# Side chains along a strand edge: a minibinder for an archease domain

The starting design is a 65-residue minibinder that lays its first strand alongside a strand of its target, an archease domain-containing protein from Ignavibacteria. Its helix rests against neighbouring target side chains.

Target sequence: MASKHTYISHTADIAFDVEADSIEELFIESFKGWLESVVEITKFEPSDEIEIKLKSESLEQLLVDFLNEINFLLTVKKVLCLEVKKIEVNANEFLMRVLLGTVELNDNLILKEEIKSVTYHQMEIKNENGKYFVRVVFDI

Starting binder: GPKLILRVQVRALGLIVSVEEDKQGNVVVVPRRDPNFKGEVTDADVERVVQEALDMFYEFVEDNQ

Predicted complex (target, then binder):
């Protein structure tokens, strides 16, 4: 071996790997990873709904746009997305439509983690033998 | 603040359109431009995405009737 490098982390990030049998399941599991990172889910029950439609320029951008949208709802609108009630993803058109079960939160919200954004850099959705993989990285 | 009902984002157009309900029950459509979008945002594109958001809202209302 002629060379290598070693990452030295000095910034806190949250990262997780997702594996799923479909693109829709990959998006749902990514959402669940986000939700577990930000709240104790057992403290909340859905009481409302929000629908989101996204059209992006790649499948990776679509996943990033989805996760950043649900994070925006929490951090700016104080609306916590708790469940995916319905999802459709057109991977060829980079288009999705999702119905989310939500709850409005008060101004004194305490989170497990405050996520700034979802990182698009180096994200790659891989399809290997009909199974989909992605690493999701949150900047905190 | 207003209750958010739905949002439509089109990355290639640099547009985000929200449909909200105020406390009086009025439905308000709120287009926003992505501040980081470097292309031109035309009135025609805004009108098209606004209409798409309205179509989604009316579909939602009909499904809940």

Binder residues Ile5, Arg7, Gln9 and Arg11 form backbone hydrogen bonds along the target's Glu51, Lys53 and Lys55. Salt bridges join the binder's Lys3, Arg7, Arg11, Glu52 and Glu59 to the target's Asp48, Glu69, Asp65, Lys53 and Arg97, respectively.

All structures and outcomes here are computed predictions, plausible but untested by experiment. Each variant is compared with the parent sequence, the best design up to that point.

## 1. What do arginine in place of Val10, lysine in place of Arg11 and leucine in place of Glu20 do?

Predicted binding is greatly reduced. In the parent, first-strand Val10 grazes the target's Lys55, Arg11 pairs with target Asp65, and second-strand Glu20 lies near target Lys77. The variant cannot be placed reliably, so its contacts offer no explanation.

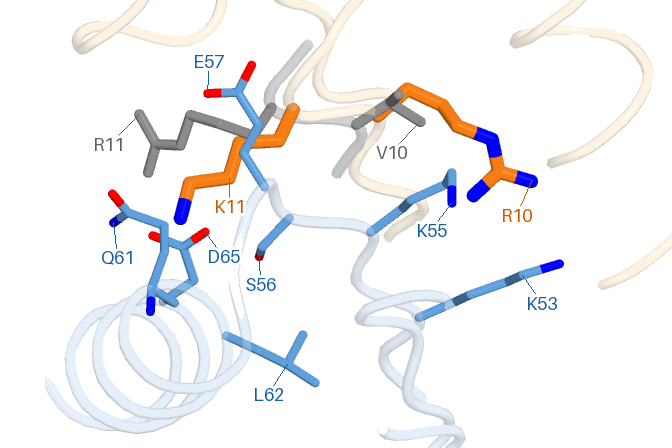
Lysine in place of Arg11 and arginine in place of Val10, overlaid on the parent's pose near target Lys55, Glu57 and Asp65, with old side chains gray, new ones orange and target residues blue. Only one of the repeated predictions is pictured each time, with dashes for its possible hydrogen bonds; the text follows the consensus of the predictions, so the two can differ.

## 2. How does leucine in place of Glu52 fare?

It is predicted to be strongly deleterious. Glu52, on the binder's helix, forms a salt bridge with the target's Lys53. Leucine makes no lasting contact, and the binder adopts a different pose, suggesting that the charge pair helps position the helix.

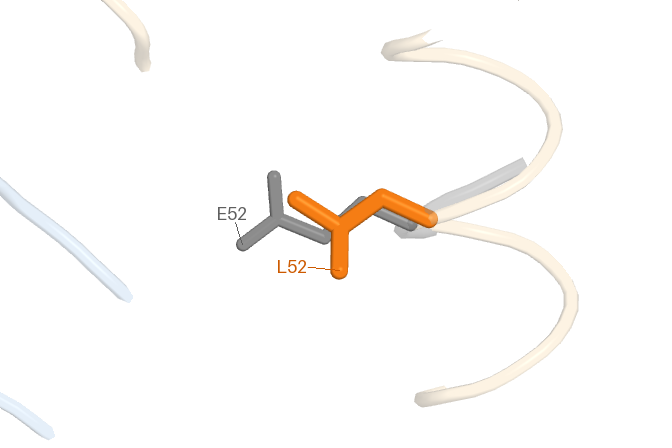
Leucine in place of Glu52, with the old binder overlaid on the new pose and no target residue near enough to draw.

## 3. What happens with arginine in place of Ile5?

This replacement is expected to help, and it is carried forward. Arginine keeps the first strand's backbone bond to target Glu51, while also resting on target Ile50 and pairing with Glu104. The pose shifts, and binder Glu20 gains a salt bridge to target Lys77. A long polar side chain may suit this site, though the shift makes it hard to credit any one contact.

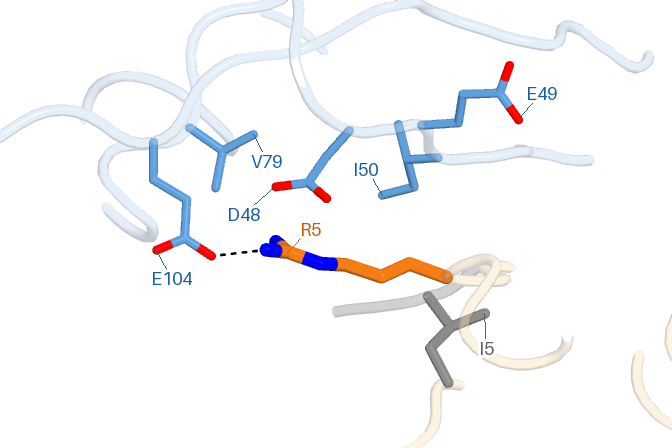
Arginine in place of Ile5, near target Glu49, Ile50 and Glu104.

## 4. What about glutamine in place of Val8 and methionine in place of Ala12?

Predicted binding is improved, and both first-strand replacements enter the parent sequence. Glutamine lies against the target's Lys53, which valine only brushes. Methionine lightly touches target Lys55 and, like alanine, Glu57. Binder Leu13 gains a backbone hydrogen bond to target Glu57, while Arg5 loses its bridge to target Glu104. Either replacement could account for the gain.

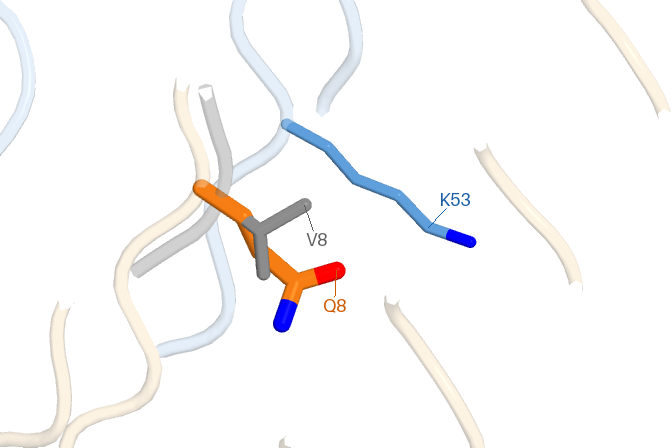
Glutamine in place of Val8, beside target Lys53.

## 5. What does leucine in place of Glu20 do alone?

It is expected to hurt badly. The binder's second strand loses its salt bridge to the target's Lys77, and leucine finds no stable partner. Binder Leu4 also leaves target Ile50 and Lys77. The glutamate probably tethers this side of the sheet to the target's helix.

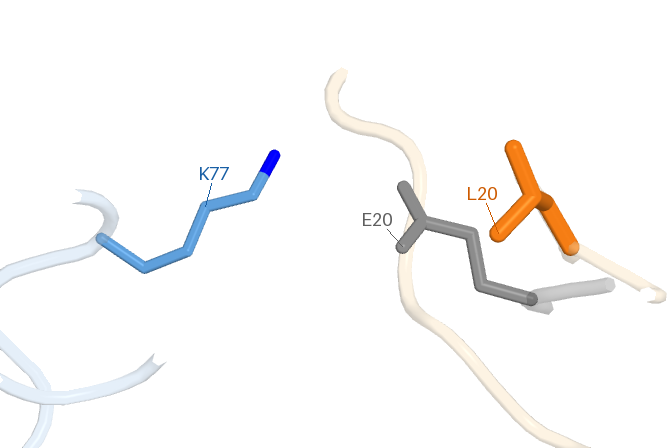
Leucine in place of Glu20, beside target Lys77.

## 6. How do valine in place of Leu6, histidine in place of Arg11 and phenylalanine in place of Met12 fare?

Together they are predicted to be strongly deleterious. On the first strand, position 6 still only grazes target Glu51, and phenylalanine settles against target Glu57. Histidine keeps the backbone pairing but offers target Asp65 a hydrogen bond instead of a salt bridge. Losing that charge is a plausible cause, though it is not isolated.

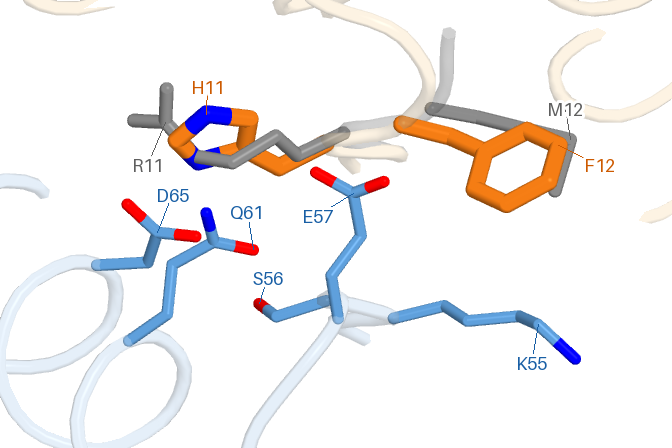
Histidine in place of Arg11 and phenylalanine in place of Met12, near target Glu57, Gln61 and Asp65.

## 7. What follows from leucine in place of Phe60?

Predicted binding is essentially unchanged, so the parent stays. From the binder's helix, phenylalanine covers the target's Glu51, Ile52, Lys53 and Arg97. Leucine reaches only Glu51 and Lys53, while binder Lys3 gains backbone bonds to target Asp48 and Glu49. The ring's wider reach appears dispensable.

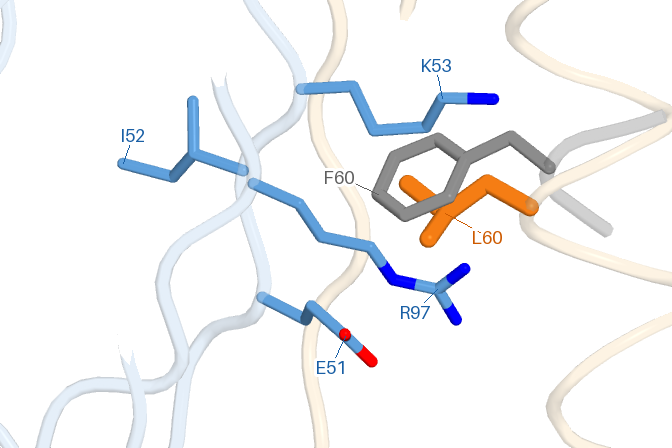
Leucine in place of Phe60, near target Glu51, Ile52, Lys53 and Arg97.

## 8. What do valine in place of Gln8, phenylalanine in place of Glu21 and leucine in place of Phe60 do?

The combination is predicted to be beneficial and becomes the parent sequence. Restoring valine loosens contact with target Lys53, and leucine again covers less than the ring. Second-strand position 21 has no consistent target contact before or after. These contacts do not explain the gain, and although Leu60 alone is neutral, the contributions cannot be separated here.

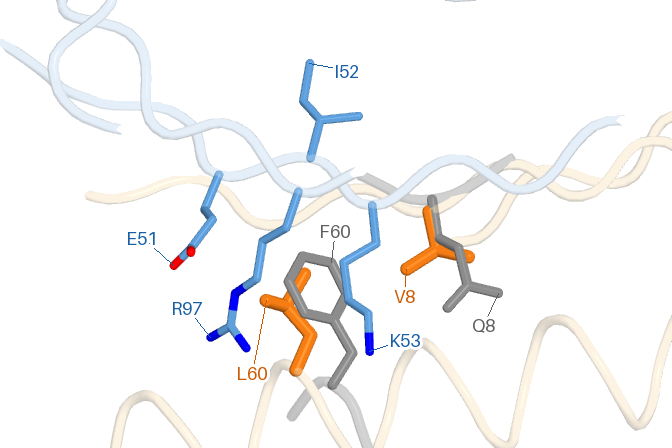
Leucine in place of Phe60 and valine in place of Gln8, near target Glu51, Lys53 and Arg97.

## 9. What about histidine in place of Asn64?

It is predicted to be neutral and is not kept. Both side chains hydrogen-bond to the target's Glu51 from the end of the binder's helix, so they seem to do the same job.

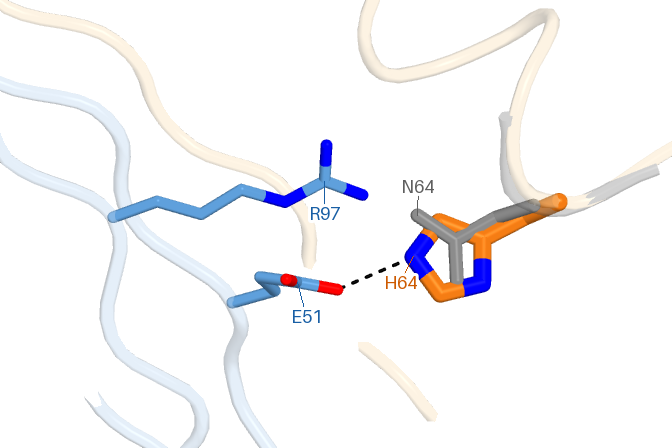
Histidine in place of Asn64, near target Glu51 and Arg97.

## 10. How does leucine in place of Asp34 fare?

Predicted binding stays about the same, and the parent is retained. Asp34, in a binder loop, sits near the target's similarly charged Glu57. Leucine removes that encounter without making a lasting contact. Any repulsion there probably costs little.

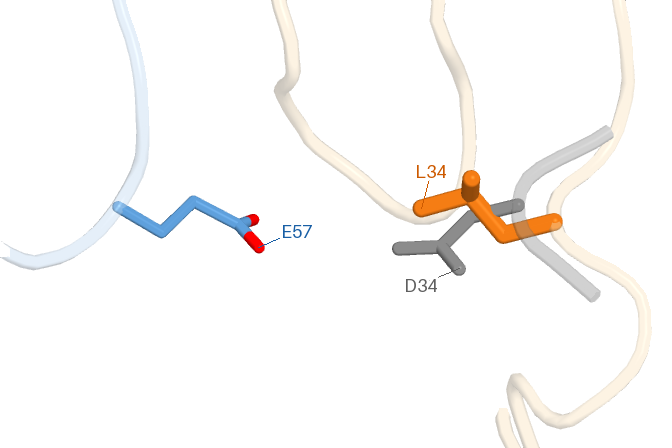
Leucine in place of Asp34, near target Glu57.

## 11. What happens with asparagine in place of Arg5, tryptophan in place of Val8 and arginine in place of Met12?

These first-strand replacements are expected to hurt severely. Tryptophan gains contact with the target's Lys53 and Leu95, while position 12 still just brushes target Glu57. Asparagine trades backbone pairing with target Glu49 for a side-chain bond and loses the bridge to Glu104. Binder Lys3 also loses contacts with target Asp48 and Glu104, so the start of the strand may be loosening.

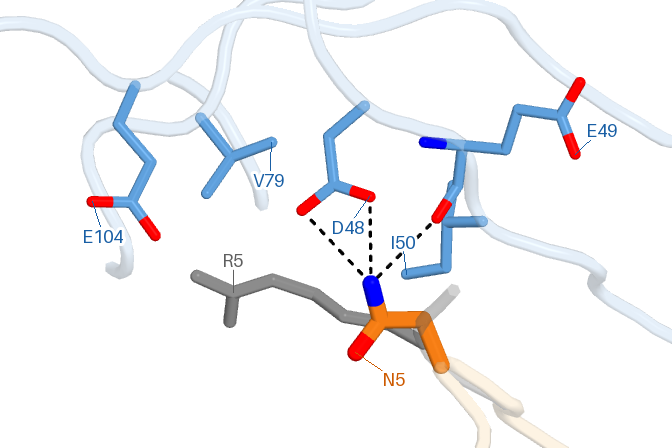
Asparagine in place of Arg5, near target Glu49, Ile50 and Glu104.

## 12. What do isoleucine in place of Gln9, phenylalanine in place of Arg11 and lysine in place of Glu20 do?

Predicted binding is reduced. Both first-strand positions keep their backbone bonds, and isoleucine adds contact with target Leu54. However, phenylalanine touches target Asp65 without balancing its charge, and lysine puts a positive charge beside target Lys77. The lost salt bridges likely outweigh the added packing.

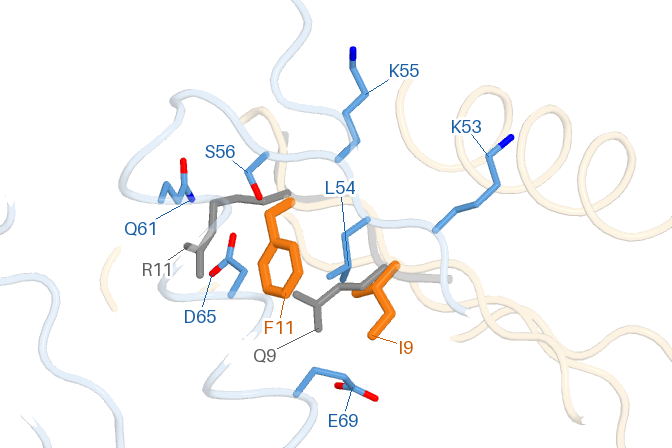
Phenylalanine in place of Arg11 and isoleucine in place of Gln9, near target Leu54, Asp65 and Glu69.

## 13. What follows from glutamate in place of Arg32?

The charge reversal is predicted to be neutral and is set aside. Neither side chain engages the target from the binder's third strand, which probably explains the tolerance.

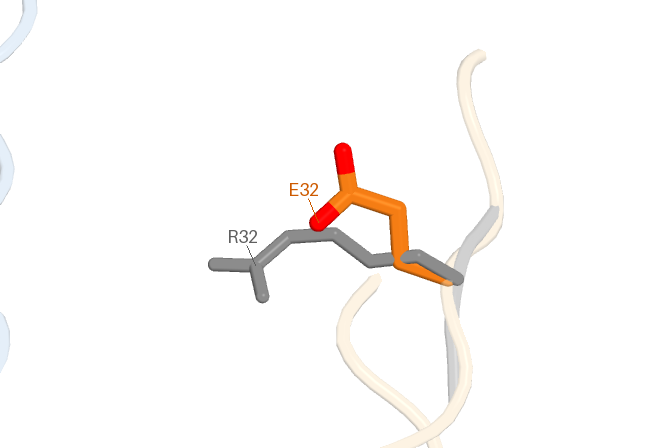
Glutamate in place of Arg32, with no target residue near enough to draw.

## 14. How do histidine in place of Lys3, leucine in place of Arg5 and tyrosine in place of Arg11 fare?

This variant is predicted to be deleterious. Strand pairing survives at all three positions, in the opening loop and first strand. Yet positions 3 and 5 lose their bridges to target Glu104, and tyrosine loses the one to target Asp65. Removing so much positive charge from beside these acids is the likely cost.

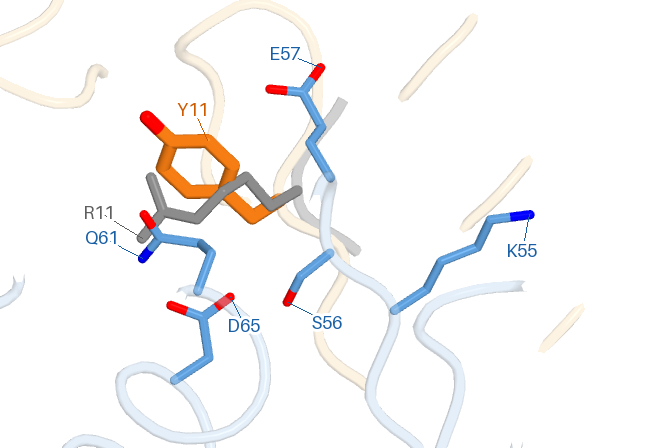
Tyrosine in place of Arg11, near target Glu57, Gln61 and Asp65.

## 15. What about glutamate in place of Arg11, leucine in place of Asp63 and aspartate in place of Asn64?

Predicted binding is sharply reduced. Glutamate confronts the target's Asp65 with a like charge. At the end of the binder's helix, leucine gives up a salt bridge to target Arg97, and aspartate exchanges a hydrogen bond to target Glu51 for another meeting of acids. Each may contribute.

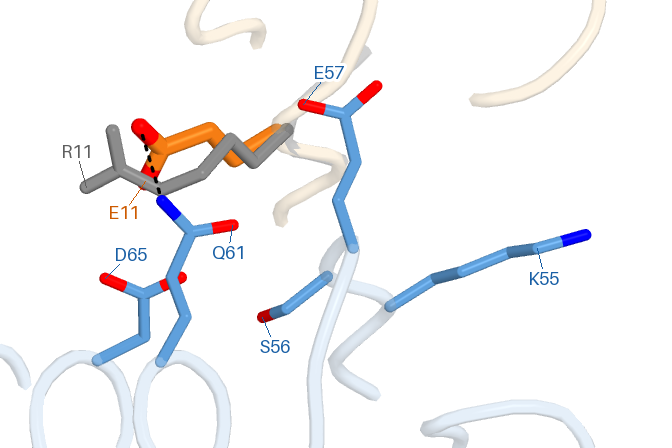
Glutamate in place of Arg11, near target Glu57, Gln61 and Asp65.

## 16. What does tryptophan in place of Glu59 do?

It is expected to make little difference, and the parent stands. This helix position trades a salt bridge with target Lys53 for packing against Lys53 and Arg97. A broad ring lying on those long side chains may offset the lost attraction.

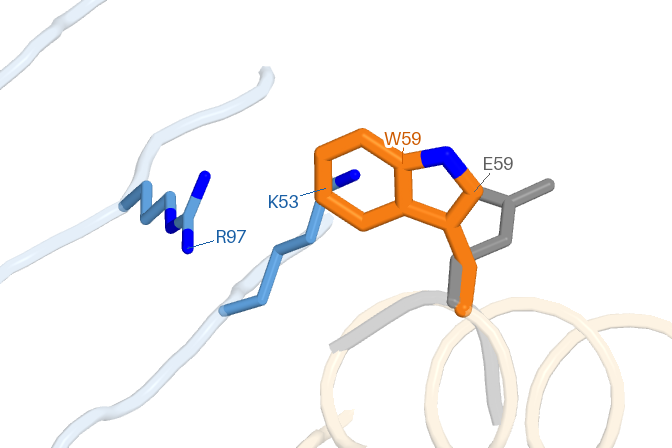
Tryptophan in place of Glu59, near target Lys53 and Arg97.

## 17. How does tyrosine in place of Lys3 fare?

Predicted binding is about unchanged, so lysine stays. Tyrosine preserves the opening loop's backbone bonds to target Asp48 and Glu49 but drops the bridge to Glu104. Backbone contact seems to matter more than charge here.

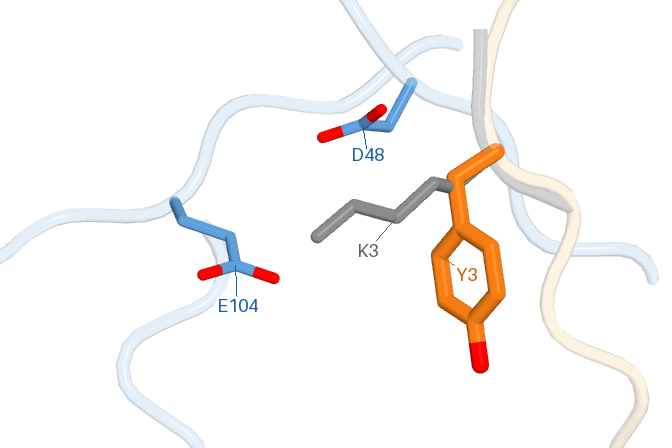
Tyrosine in place of Lys3, near target Asp48 and Glu104.

## 18. What happens with glutamate in place of Arg5?

The replacement is predicted to be neutral and is not adopted. Glutamate keeps the first strand's bonds to target Glu49 and Glu51 and still rests on Ile50. The lost bridge to target Glu104 therefore appears optional, at least while binder Lys3 supplies another.

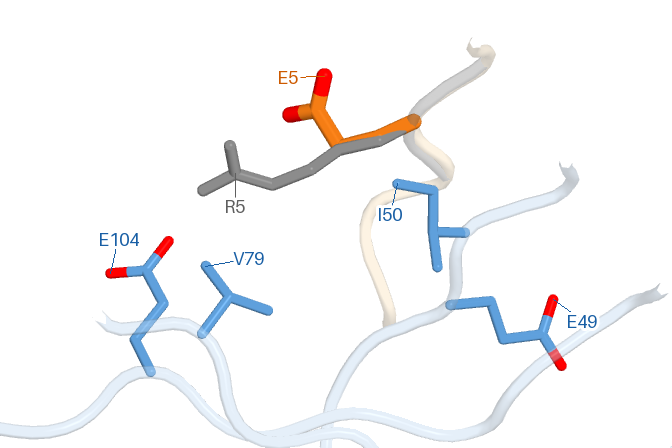
Glutamate in place of Arg5, near target Glu49, Ile50 and Glu104.

## 19. What do asparagine in place of Leu4, glutamate in place of Val8 and valine in place of Leu13 do?

They are expected to hurt greatly. Glutamate gains contact with target Lys53, and valine, in the loop after the first strand, forms a backbone bond to target Glu57. But where Leu4 lies against the target's Glu49 and Ile50, asparagine only grazes Glu49, and binder Lys3 loses its backbone bonds. Losing a hydrophobic anchor may release this end of the strand.

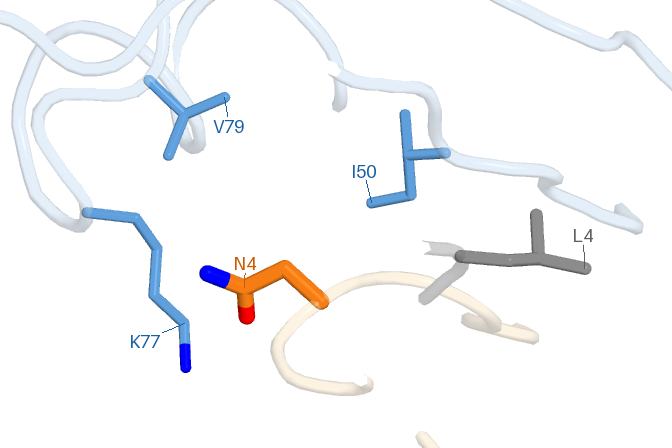
Asparagine in place of Leu4, with the old binder overlaid on the new pose near target Ile50, Lys77 and Val79.

## What this target wants from a binder

The best design is variant 8, with predicted binding greatly improved over the start. It carries arginine in place of Ile5, methionine in place of Ala12, phenylalanine in place of Glu21 and leucine in place of Phe60.

Final binder: GPKLRLRVQVRMLGLIVSVEFDKQGNVVVVPRRDPNFKGEVTDADVERVVQEALDMFYELVEDNQ

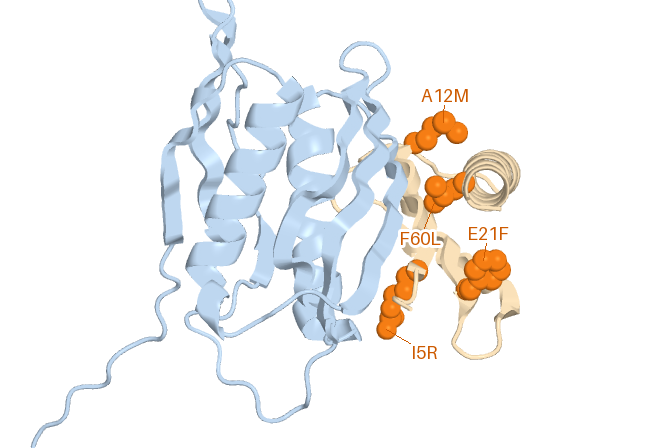
The final complex, with the target pale blue, the binder pale orange and side chains that differ from the start as orange spheres.

The predictions favor a binder whose positions 3, 5, 7, 9 and 11 pair through the backbone with the target's strand from Glu49 to Lys55. Around that pairing they favor complementary charges, with binder Glu20 facing target Lys77 and binder Arg11 facing target Asp65. Every variant lacking Arg11 fares worse, although each carries other replacements too. Binder Arg7, never varied, meets target Glu69 and Phe72.

The modelled interface also seems to prefer a hydrophobic residue at binder position 4 against target Ile50, and a long polar one of either charge at position 5. On the binder's helix, Met56 and Leu60 provide nonpolar packing around target Lys53, Asp63 pairs with target Arg97, and position 64 accepts asparagine or histidine as a partner for target Glu51. Glutamate is favored over leucine at binder position 52, at least in the starting pose.

Binder positions 3, 32, 34 and 59 each tolerate a very different side chain. The predictions argue against loosening the start of the first strand, putting leucine at position 20, or placing like charges opposite the target's Asp65 and Lys77.